Reading an antibody interface on a Paenibacillus helix-turn-helix protein

The target is an HTH araC/xylS-type domain-containing protein from Paenibacillus, and the sequence used here may be just one domain of it.

Target sequence: MTANHLSYVFKTQLGVTIHNYLKHVRIEQAKLRIFQGSQNLTEIAEDVGFSSIHLFSRTFKANVGVMPSKFAAIDSTSINK

The site is largely helical, with some loops, and mixes hydrophobic and charged side chains. The binder is an antibody Fv with a heavy chain (HC) and a light chain (LC).

Starting design: VH: EVQLQQSGAELVKPGSSVKISCKTSGDFSTFHTMNWVKQSHGKSLEWIGNIDVASGTTRYNQKFKGKATLTVDKSSSTAYIQLNSLTSEDSAVYYCARSASGPFSSILAFFSYWGQGTTLTVSS VL: DIVMTQSPASLSASVGDTVTITCRASEFIRKYLTWYQQKQGGSPQLLVYAANILADAVPSRFSGSGSGTQFSLKINRLQPEDFGTYYCQHEKDGITAFGGGTKLEIK

Predicted structure:
Amino acid sequence: MTANHLSYVFKTQLGVTIHNYLKHVRIEQAKLRIFQGSQNLTEIAEDVGFSSIHLFSRTFKANVGVMPSKFAAIDSTSINK
Amino acid sequence: EVQLQQSGAELVKPGSSVKISCKTSGDFSTFHTMNWVKQSHGKSLEWIGNIDVASGTTRYNQKFKGKATLTVDKSSSTAYIQLNSLTSEDSAVYYCARSASGPFSSILAFFSYWGQGTTLTVSS
Amino acid sequence: DIVMTQSPASLSASVGDTVTITCRASEFIRKYLTWYQQKQGGSPQLLVYAANILADAVPSRFSGSGSGTQFSLKINRLQPEDFGTYYCQHEKDGITAFGGGTKLEIK
Repeated sequence: MTANHLSYVFKTQLGVTIHNYLKHVRIEQAKLRIFQGSQNLTEIAEDVGFSSIHLFSRTFKANVGVMPSKFAAIDSTSINK
Repeated sequence: EVQLQQSGAELVKPGSSVKISCKTSGDFSTFHTMNWVKQSHGKSLEWIGNIDVASGTTRYNQKFKGKATLTVDKSSSTAYIQLNSLTSEDSAVYYCARSASGPFSSILAFFSYWGQGTTLTVSS
Repeated sequence: DIVMTQSPASLSASVGDTVTITCRASEFIRKYLTWYQQKQGGSPQLLVYAANILADAVPSRFSGSGSGTQFSLKINRLQPEDFGTYYCQHEKDGITAFGGGTKLEIK
């Protein structure tokens, strides 16, 4: 399956580009890493595939609705209890 | 930047139906939940329901079942609310508002992006 | 369904005052409580989530507190731009409930 064919299938069946789907997956992975608490935000951005902390932060806010630092302020006991 | 743009004000007669649109600009238009909120003049916010943009799954406030129908067009990143059998009690401002979906959605169930509102007037 | 009860329904205060509004949930909701601000003529805007976390760009004179069923929003040193209506909100199993709102009028 060519890259053009895959892009077409994604757009017609999911209503989203492959690039935006990948961004969504990366942000979901970033949420998990933030709550694990073992990495700083720069490390997380790199590990989930963003080229810069600034792009990560803007993409995170666009997806989640708040900056990564505000998301990281959530106490883990509040989420699961 | 994420923006939600709603269709313009509506003036309609009792007994008719209306369809209000909410178009999302920017990335990530598919992986969210779109909520609809009614605000009558001088009154509180009432949650009408929501729709998961990716799956089309809907949830309704029981008060609005039969009154409201929520749909989405993923290709245009546009959500819709259709209101049926209109009466003067349906006159209000209607907002669309976006919330996250997926893991952590309960604590992230806040509405971070709101449309500008659509004024619906039902007059005899 | 869960009921969110706000008080007071309206409140008048002067610039510089400190005010507190409350929200009570009809059942235990941990810290899953959100506050919105709606200024005259505008849409509601996210103010506080998870009971006590300020949304982006919200001034530090705002603070949220509480857990379980009792929650408060405190505004220190009221400014003219704080005029408007405040709503609490909770979501359970995809179903959202708003409080009745608190209208804050600045003298």

Numbering runs sequentially along each chain. Binder residues carry HC or LC, and all others belong to the target. Every structure and binding effect here is predicted by computer rather than measured in a laboratory. Each trial mutates the working design, the best so far, and is compared with it.

Trial 1. Problem: HC F28 in CDR-H1 grazes N20, and LC L54 in CDR-L2 hydrogen-bonds through its backbone to K70. What do HC F28R and LC L54F do together? Solution: The modelled interface deteriorates, and the pair is dropped. The variant cannot be placed reliably on the target, so no contacts reveal which mutation is responsible.

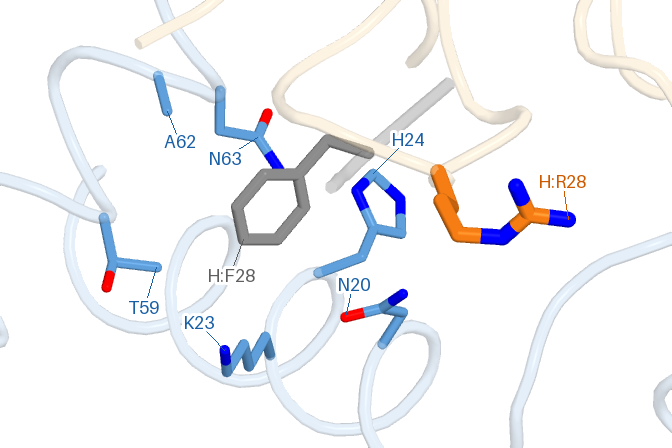
HC F28R, overlaid on the earlier pose near N20, K23 and H24, with the old side chain gray, the new one orange and target residues blue. Dashes in these pictures mark polar contacts in a single prediction; the description keeps to bonds found in a majority of the models.

Trial 2. Problem: HC T30 in CDR-H1 lies at the edge of L14 and V16, hardly in contact. How does HC T30I fare? Solution: It is computed to be favorable and enters the working design. The isoleucine rests against V16, and HC F28 gains contact with H24. A larger, wholly nonpolar side chain probably suits this hydrophobic spot better than threonine does.

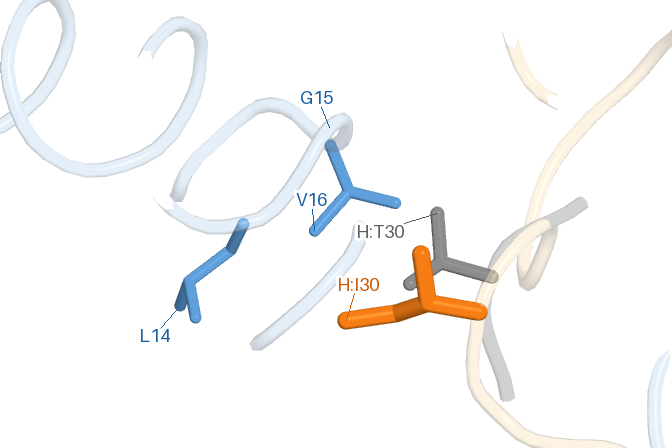
HC T30I with target L14, G15 and V16.

Trial 3. Problem: HC R98 in CDR-H3 hydrogen-bonds to the backbone of A62 and N63. LC Y32 in CDR-L1 lies against S78 and I79 and bonds to their backbone. What follows from HC R98W with LC Y32R? Solution: The modelled interface improves, and both are kept. The tryptophan spreads over N63, V64 and G65, while the new arginine only brushes S78 and N80. Broad ring packing may outweigh the lost hydrogen bonds, though this trial cannot divide the credit.

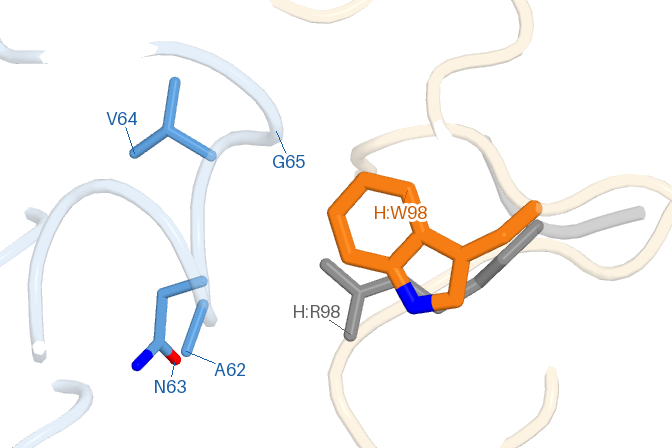
HC R98W with target A62, N63, V64 and G65.

Trial 4. Problem: HC Y113 in CDR-H3 bonds to the K61 backbone and covers G65, while LC A55 in CDR-L2 just reaches K70. What happens with HC Y113L and LC A55V? Solution: The modelled interface deteriorates sharply, so neither stays. The leucine finds no lasting contact, the valine skims V66 and K70, and HC W98 loses N63 and V64. The disturbance appears to spread beyond the mutated sites, and either mutation could cause it.

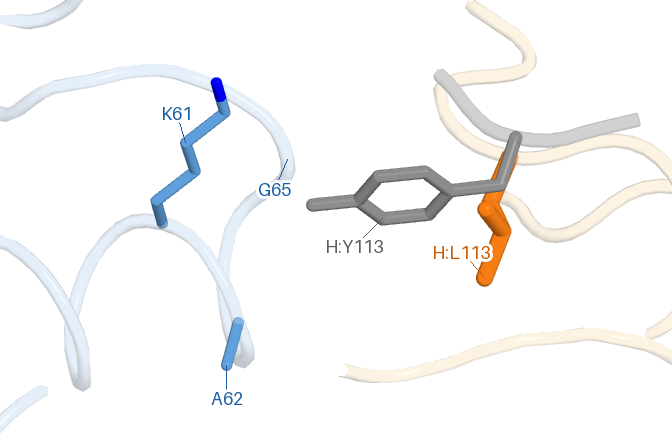
HC Y113L with target K61, A62 and G65.

Trial 5. Problem: HC S112 in CDR-H3 sits against G65 and bonds to its backbone, whereas LC A50 in CDR-L2 has no regular partner. How do HC S112K and LC A50L fare? Solution: The pair is computed to be strongly unfavorable and is discarded. No dependable binding arrangement emerges. Both side chains grow, so crowding is plausible, but there are no contacts to confirm it.

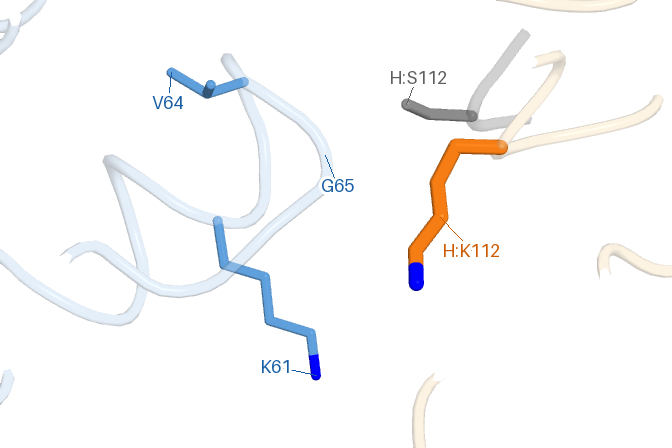
HC S112K with target K61, V64 and G65.

Trial 6. Problem: LC Y49, a framework residue, touches V66, K70 and I74 and bonds to the K70 backbone. What is the effect of LC Y49I? Solution: The modelled interface improves, and the working design takes the mutation. Isoleucine holds V66 and I74 but gives up K70. Nearby, LC A50 now reaches I74 and LC I53 reaches K70, although HC L108 loses V64 and F71. A smaller aliphatic group may let CDR-L2 settle closer to this hydrophobic patch.

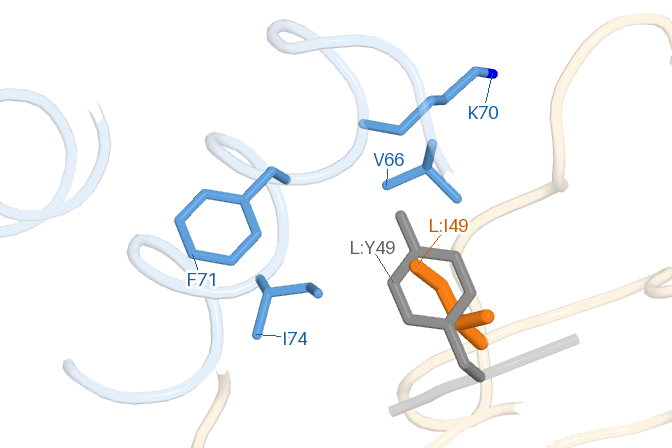
LC Y49I with target V66, K70, F71 and I74.

Trial 7. Problem: LC I49 now lies against V66 and I74. What does its isomer do, in LC I49L? Solution: The modelled interface is essentially unchanged, and isoleucine stays. Leucine meets the same residues, which suggests that size and hydrophobicity matter more here than where the side chain branches.

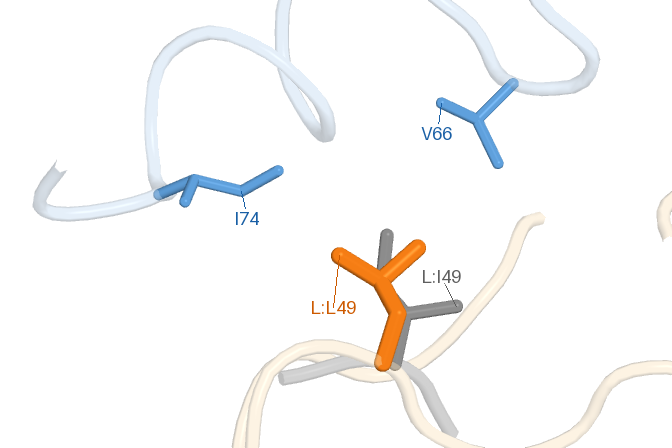
LC I49L with target V66 and I74.

Trial 8. Problem: HC Y113 still bonds to the K61 backbone and covers G65. What happens when HC Y113G removes its side chain? Solution: The mutation is computed to be about neutral and is not adopted. Glycine makes no lasting contact, and the salt bridge from HC D27 to K23 goes. However, HC F28 gains A62 and HC S112 bonds to the V64 backbone, perhaps in compensation. Losing the tyrosine's contacts therefore seems insufficient to explain trial 4.

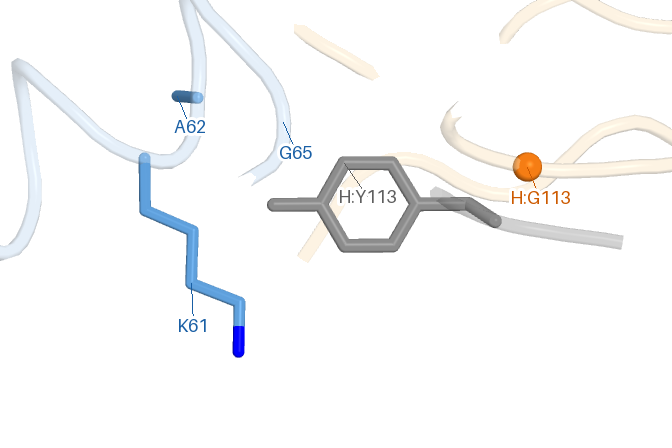
HC Y113G with target K61, A62 and G65.

Trial 9. Problem: In the working design, neither HC L108 nor HC A109 in CDR-H3 touches the target consistently. What comes of HC L108I with HC A109G? Solution: The pair is computed to be favorable, and both carry forward. The isoleucine settles against V64 and F71, the glycine makes no steady contact, and HC S105 gains a hydrogen bond to E28. Glycine's flexibility may help the loop present a hydrophobic side chain to this patch, but the separate contributions are unknown.

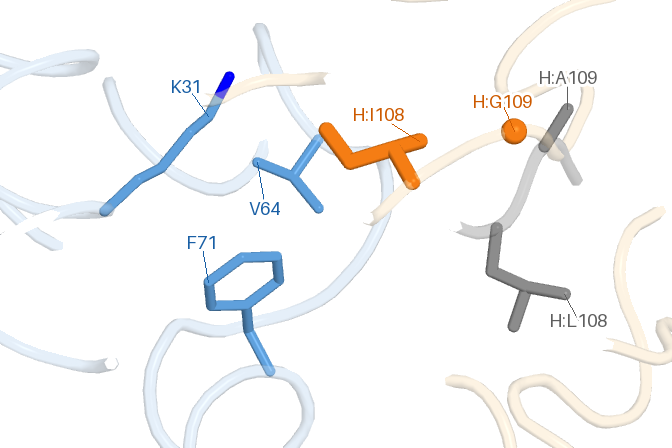
HC L108I and HC A109G with target K31, V64 and F71.

Trial 10. Problem: HC S29 in CDR-H1 has no steady partner, while LC R30 in CDR-L1 bonds to the T77 backbone and touches S78. How do HC S29Y and LC R30Y fare? Solution: The modelled interface deteriorates, and the working design stands. HC Y29 finds no partner either. LC Y30 lies along S78, I79 and K81 without the T77 bond, and HC D27 loses its salt bridge to K23. The added packing may not repay those polar losses.

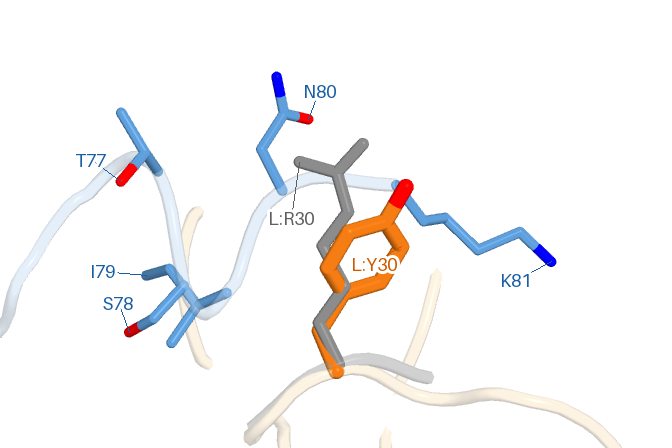
LC R30Y with target T77, S78, I79, N80 and K81.

Trial 11. Problem: HC Y113 now bonds to the backbone of K61 and A62. LC D56 in CDR-L2 touches K61, V66 and M67, with a salt bridge to K61 and a bond to the M67 backbone. What do HC Y113V and LC D56N do? Solution: They are computed to be highly unfavorable and are set aside. The valine loses hold of the target, while the uncharged asparagine keeps everything except the salt bridge. Since glycine was tolerated at HC 113, the lost charge is a reasonable suspect, though valine could impose its own cost.

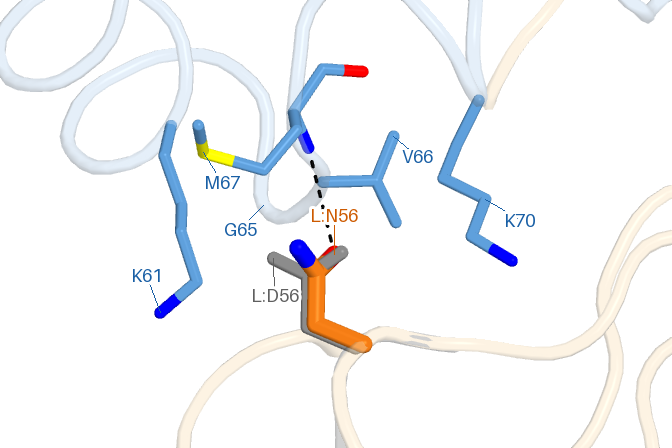
LC D56N with target K61, V66 and M67.

Trial 12. Problem: LC R32 now leans on I79. What does reversing its charge with LC R32E do? Solution: The modelled interface deteriorates, so arginine remains. Glutamate only grazes S78 and I79, and the distant HC F28 loses K23, H24 and T59. Arginine had no salt bridge to lose, so its longer reach may be what counts.

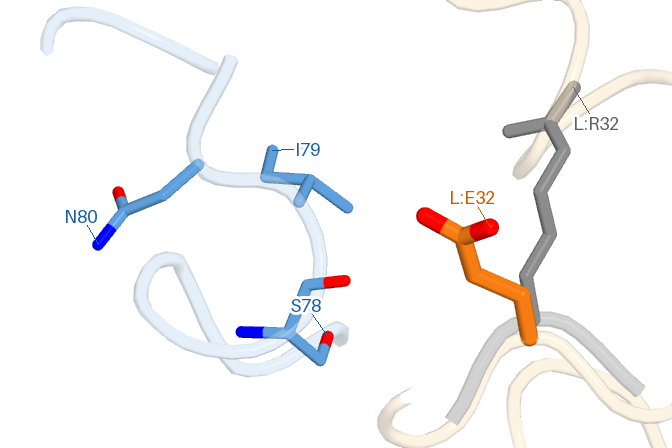
LC R32E with target S78, I79 and N80.

Trial 13. Problem: HC F104 in CDR-H3 rests on E28 and L32, and its backbone bonds to E28. How does the larger ring of HC F104W fare? Solution: It is computed to be unfavorable and is not kept. Tryptophan still touches E28 but loses both L32 and the hydrogen bond. The bulkier ring probably cannot sit as phenylalanine does against this helix.

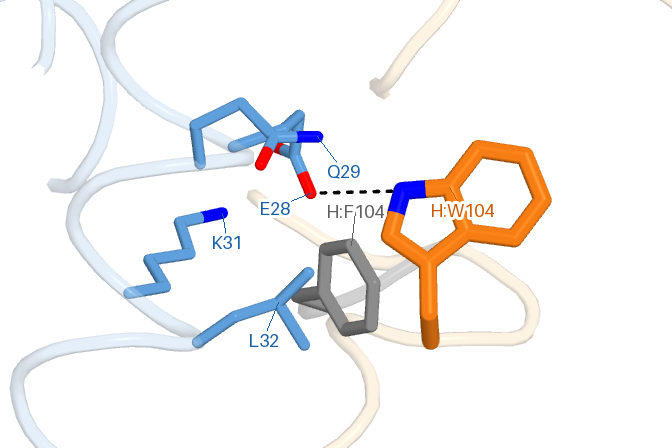
HC F104W with target E28, K31 and L32.

Trial 14. Problem: HC I107 in CDR-H3 nestles among F35, F71, I74, S76 and I79. What follows from HC I107S? Solution: The modelled interface deteriorates, and isoleucine is retained. Serine makes only glancing contact with I79 and N80. A small polar group presumably leaves this mostly hydrophobic pocket unfilled.

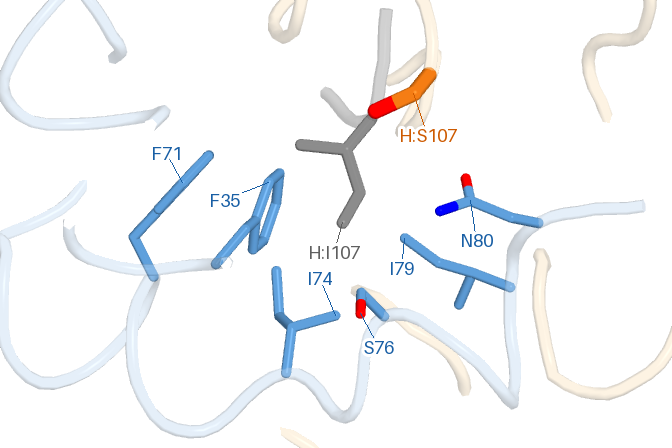
HC I107S with target F35, F71, I74, S76 and I79.

Trial 15. Problem: LC A55 lightly brushes V66 and K70. What does LC A55V do on its own? Solution: The mutation is computed to be unfavorable, so alanine stays. Valine presses against V66, but LC D56 loses that residue and HC I107 loses I74. The extra bulk seems to displace neighboring contacts, which may also have contributed in trial 4.

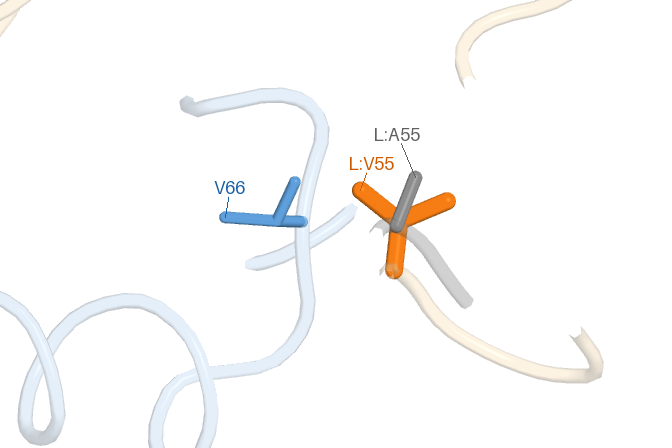
LC A55V with target V66.

Trial 16. Problem: In CDR-H3, HC P103 lies against E28, and HC I108 against V64 and F71. What is the result of HC P103K with HC I108S? Solution: The modelled interface deteriorates, and both are rejected. The lysine bonds to E28 through its backbone but forms no salt bridge, and the serine scarcely reaches F71. Lost hydrophobic packing, lost proline rigidity or both could be responsible.

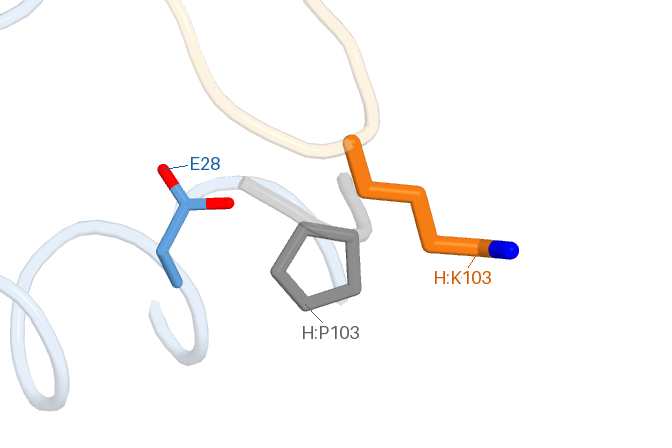
HC P103K with target E28.

Trial 17. Problem: HC W98 now rests on N63. What happens when HC W98R restores the starting residue? Solution: The reversal is computed to be unfavorable, and tryptophan stays. Arginine recovers its bonds to the backbone of A62 and N63, but HC A100 loses N63, and both HC F104 packing and the HC S105 bond to E28 are lost. Tryptophan may help by supporting the shape of CDR-H3, consistent with a contribution in trial 3.

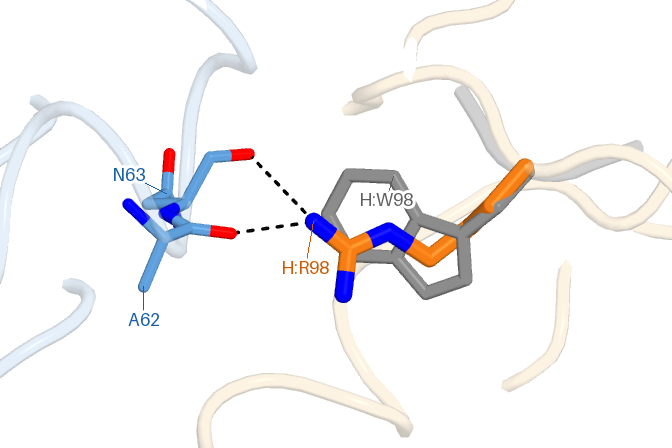
HC W98R with target A62 and N63.

Trial 18. Problem: HC D27 in CDR-H1 forms a salt bridge with K23, and HC F28 sits among K23, H24, I27, T59, A62 and N63. How do HC D27N and HC F28W fare? Solution: The modelled interface holds about level, and the working design is left as it is. The asparagine shifts to N20, which the tryptophan only skims. The contacts do not explain why losing so much costs so little.

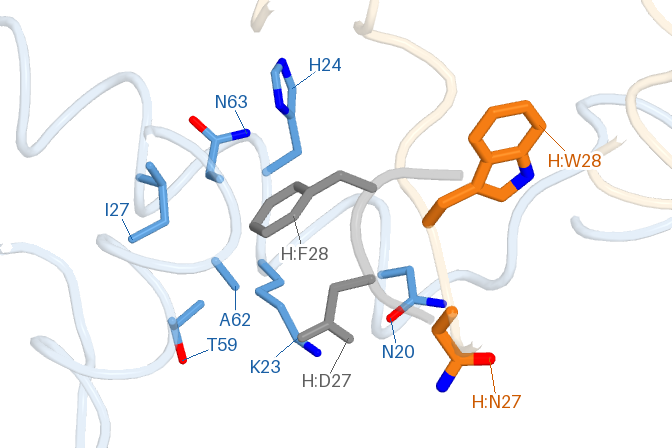
HC D27N and HC F28W with target N20, K23, H24, I27, T59, A62 and N63.

The best design overall is the one from trial 9, carrying HC T30I, R98W, L108I and A109G with LC Y32R and Y49I. Its interface is confidently modelled and is predicted to be far better than the starting one.

Final design: VH: EVQLQQSGAELVKPGSSVKISCKTSGDFSIFHTMNWVKQSHGKSLEWIGNIDVASGTTRYNQKFKGKATLTVDKSSSTAYIQLNSLTSEDSAVYYCAWSASGPFSSIIGFFSYWGQGTTLTVSS VL: DIVMTQSPASLSASVGDTVTITCRASEFIRKRLTWYQQKQGGSPQLLVIAANILADAVPSRFSGSGSGTQFSLKINRLQPEDFGTYYCQHEKDGITAFGGGTKLEIK

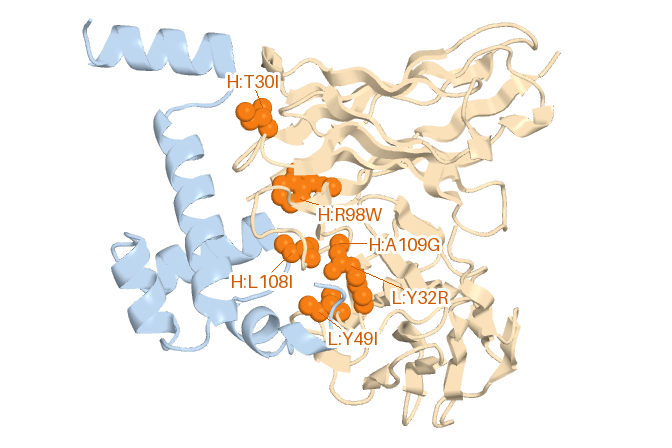
The final complex, with the target pale blue, the binder pale orange and side chains that differ from the start as orange spheres.

What does this target want from a binder? The predictions favor well-fitted hydrophobic side chains: isoleucine at HC 107 among F35, F71, I74 and I79, isoleucine at HC 30 against V16, and isoleucine or leucine at LC 49 against V66 and I74. They also favor phenylalanine at HC 104 beside E28 and L32, tryptophan at HC 98 over N63, and arginine over glutamate at LC 32.

Paired trials give less certain support to isoleucine at HC 108 with glycine at HC 109, and to aspartate at LC 56 facing K61. HC 27, 28 and 113 look more forgiving than their contacts suggest.

The predictions argue against serine in the hydrophobic pocket and against extra bulk at HC 104 or LC 55. Above all, they favor side chains that fit without displacing their neighbors' contacts.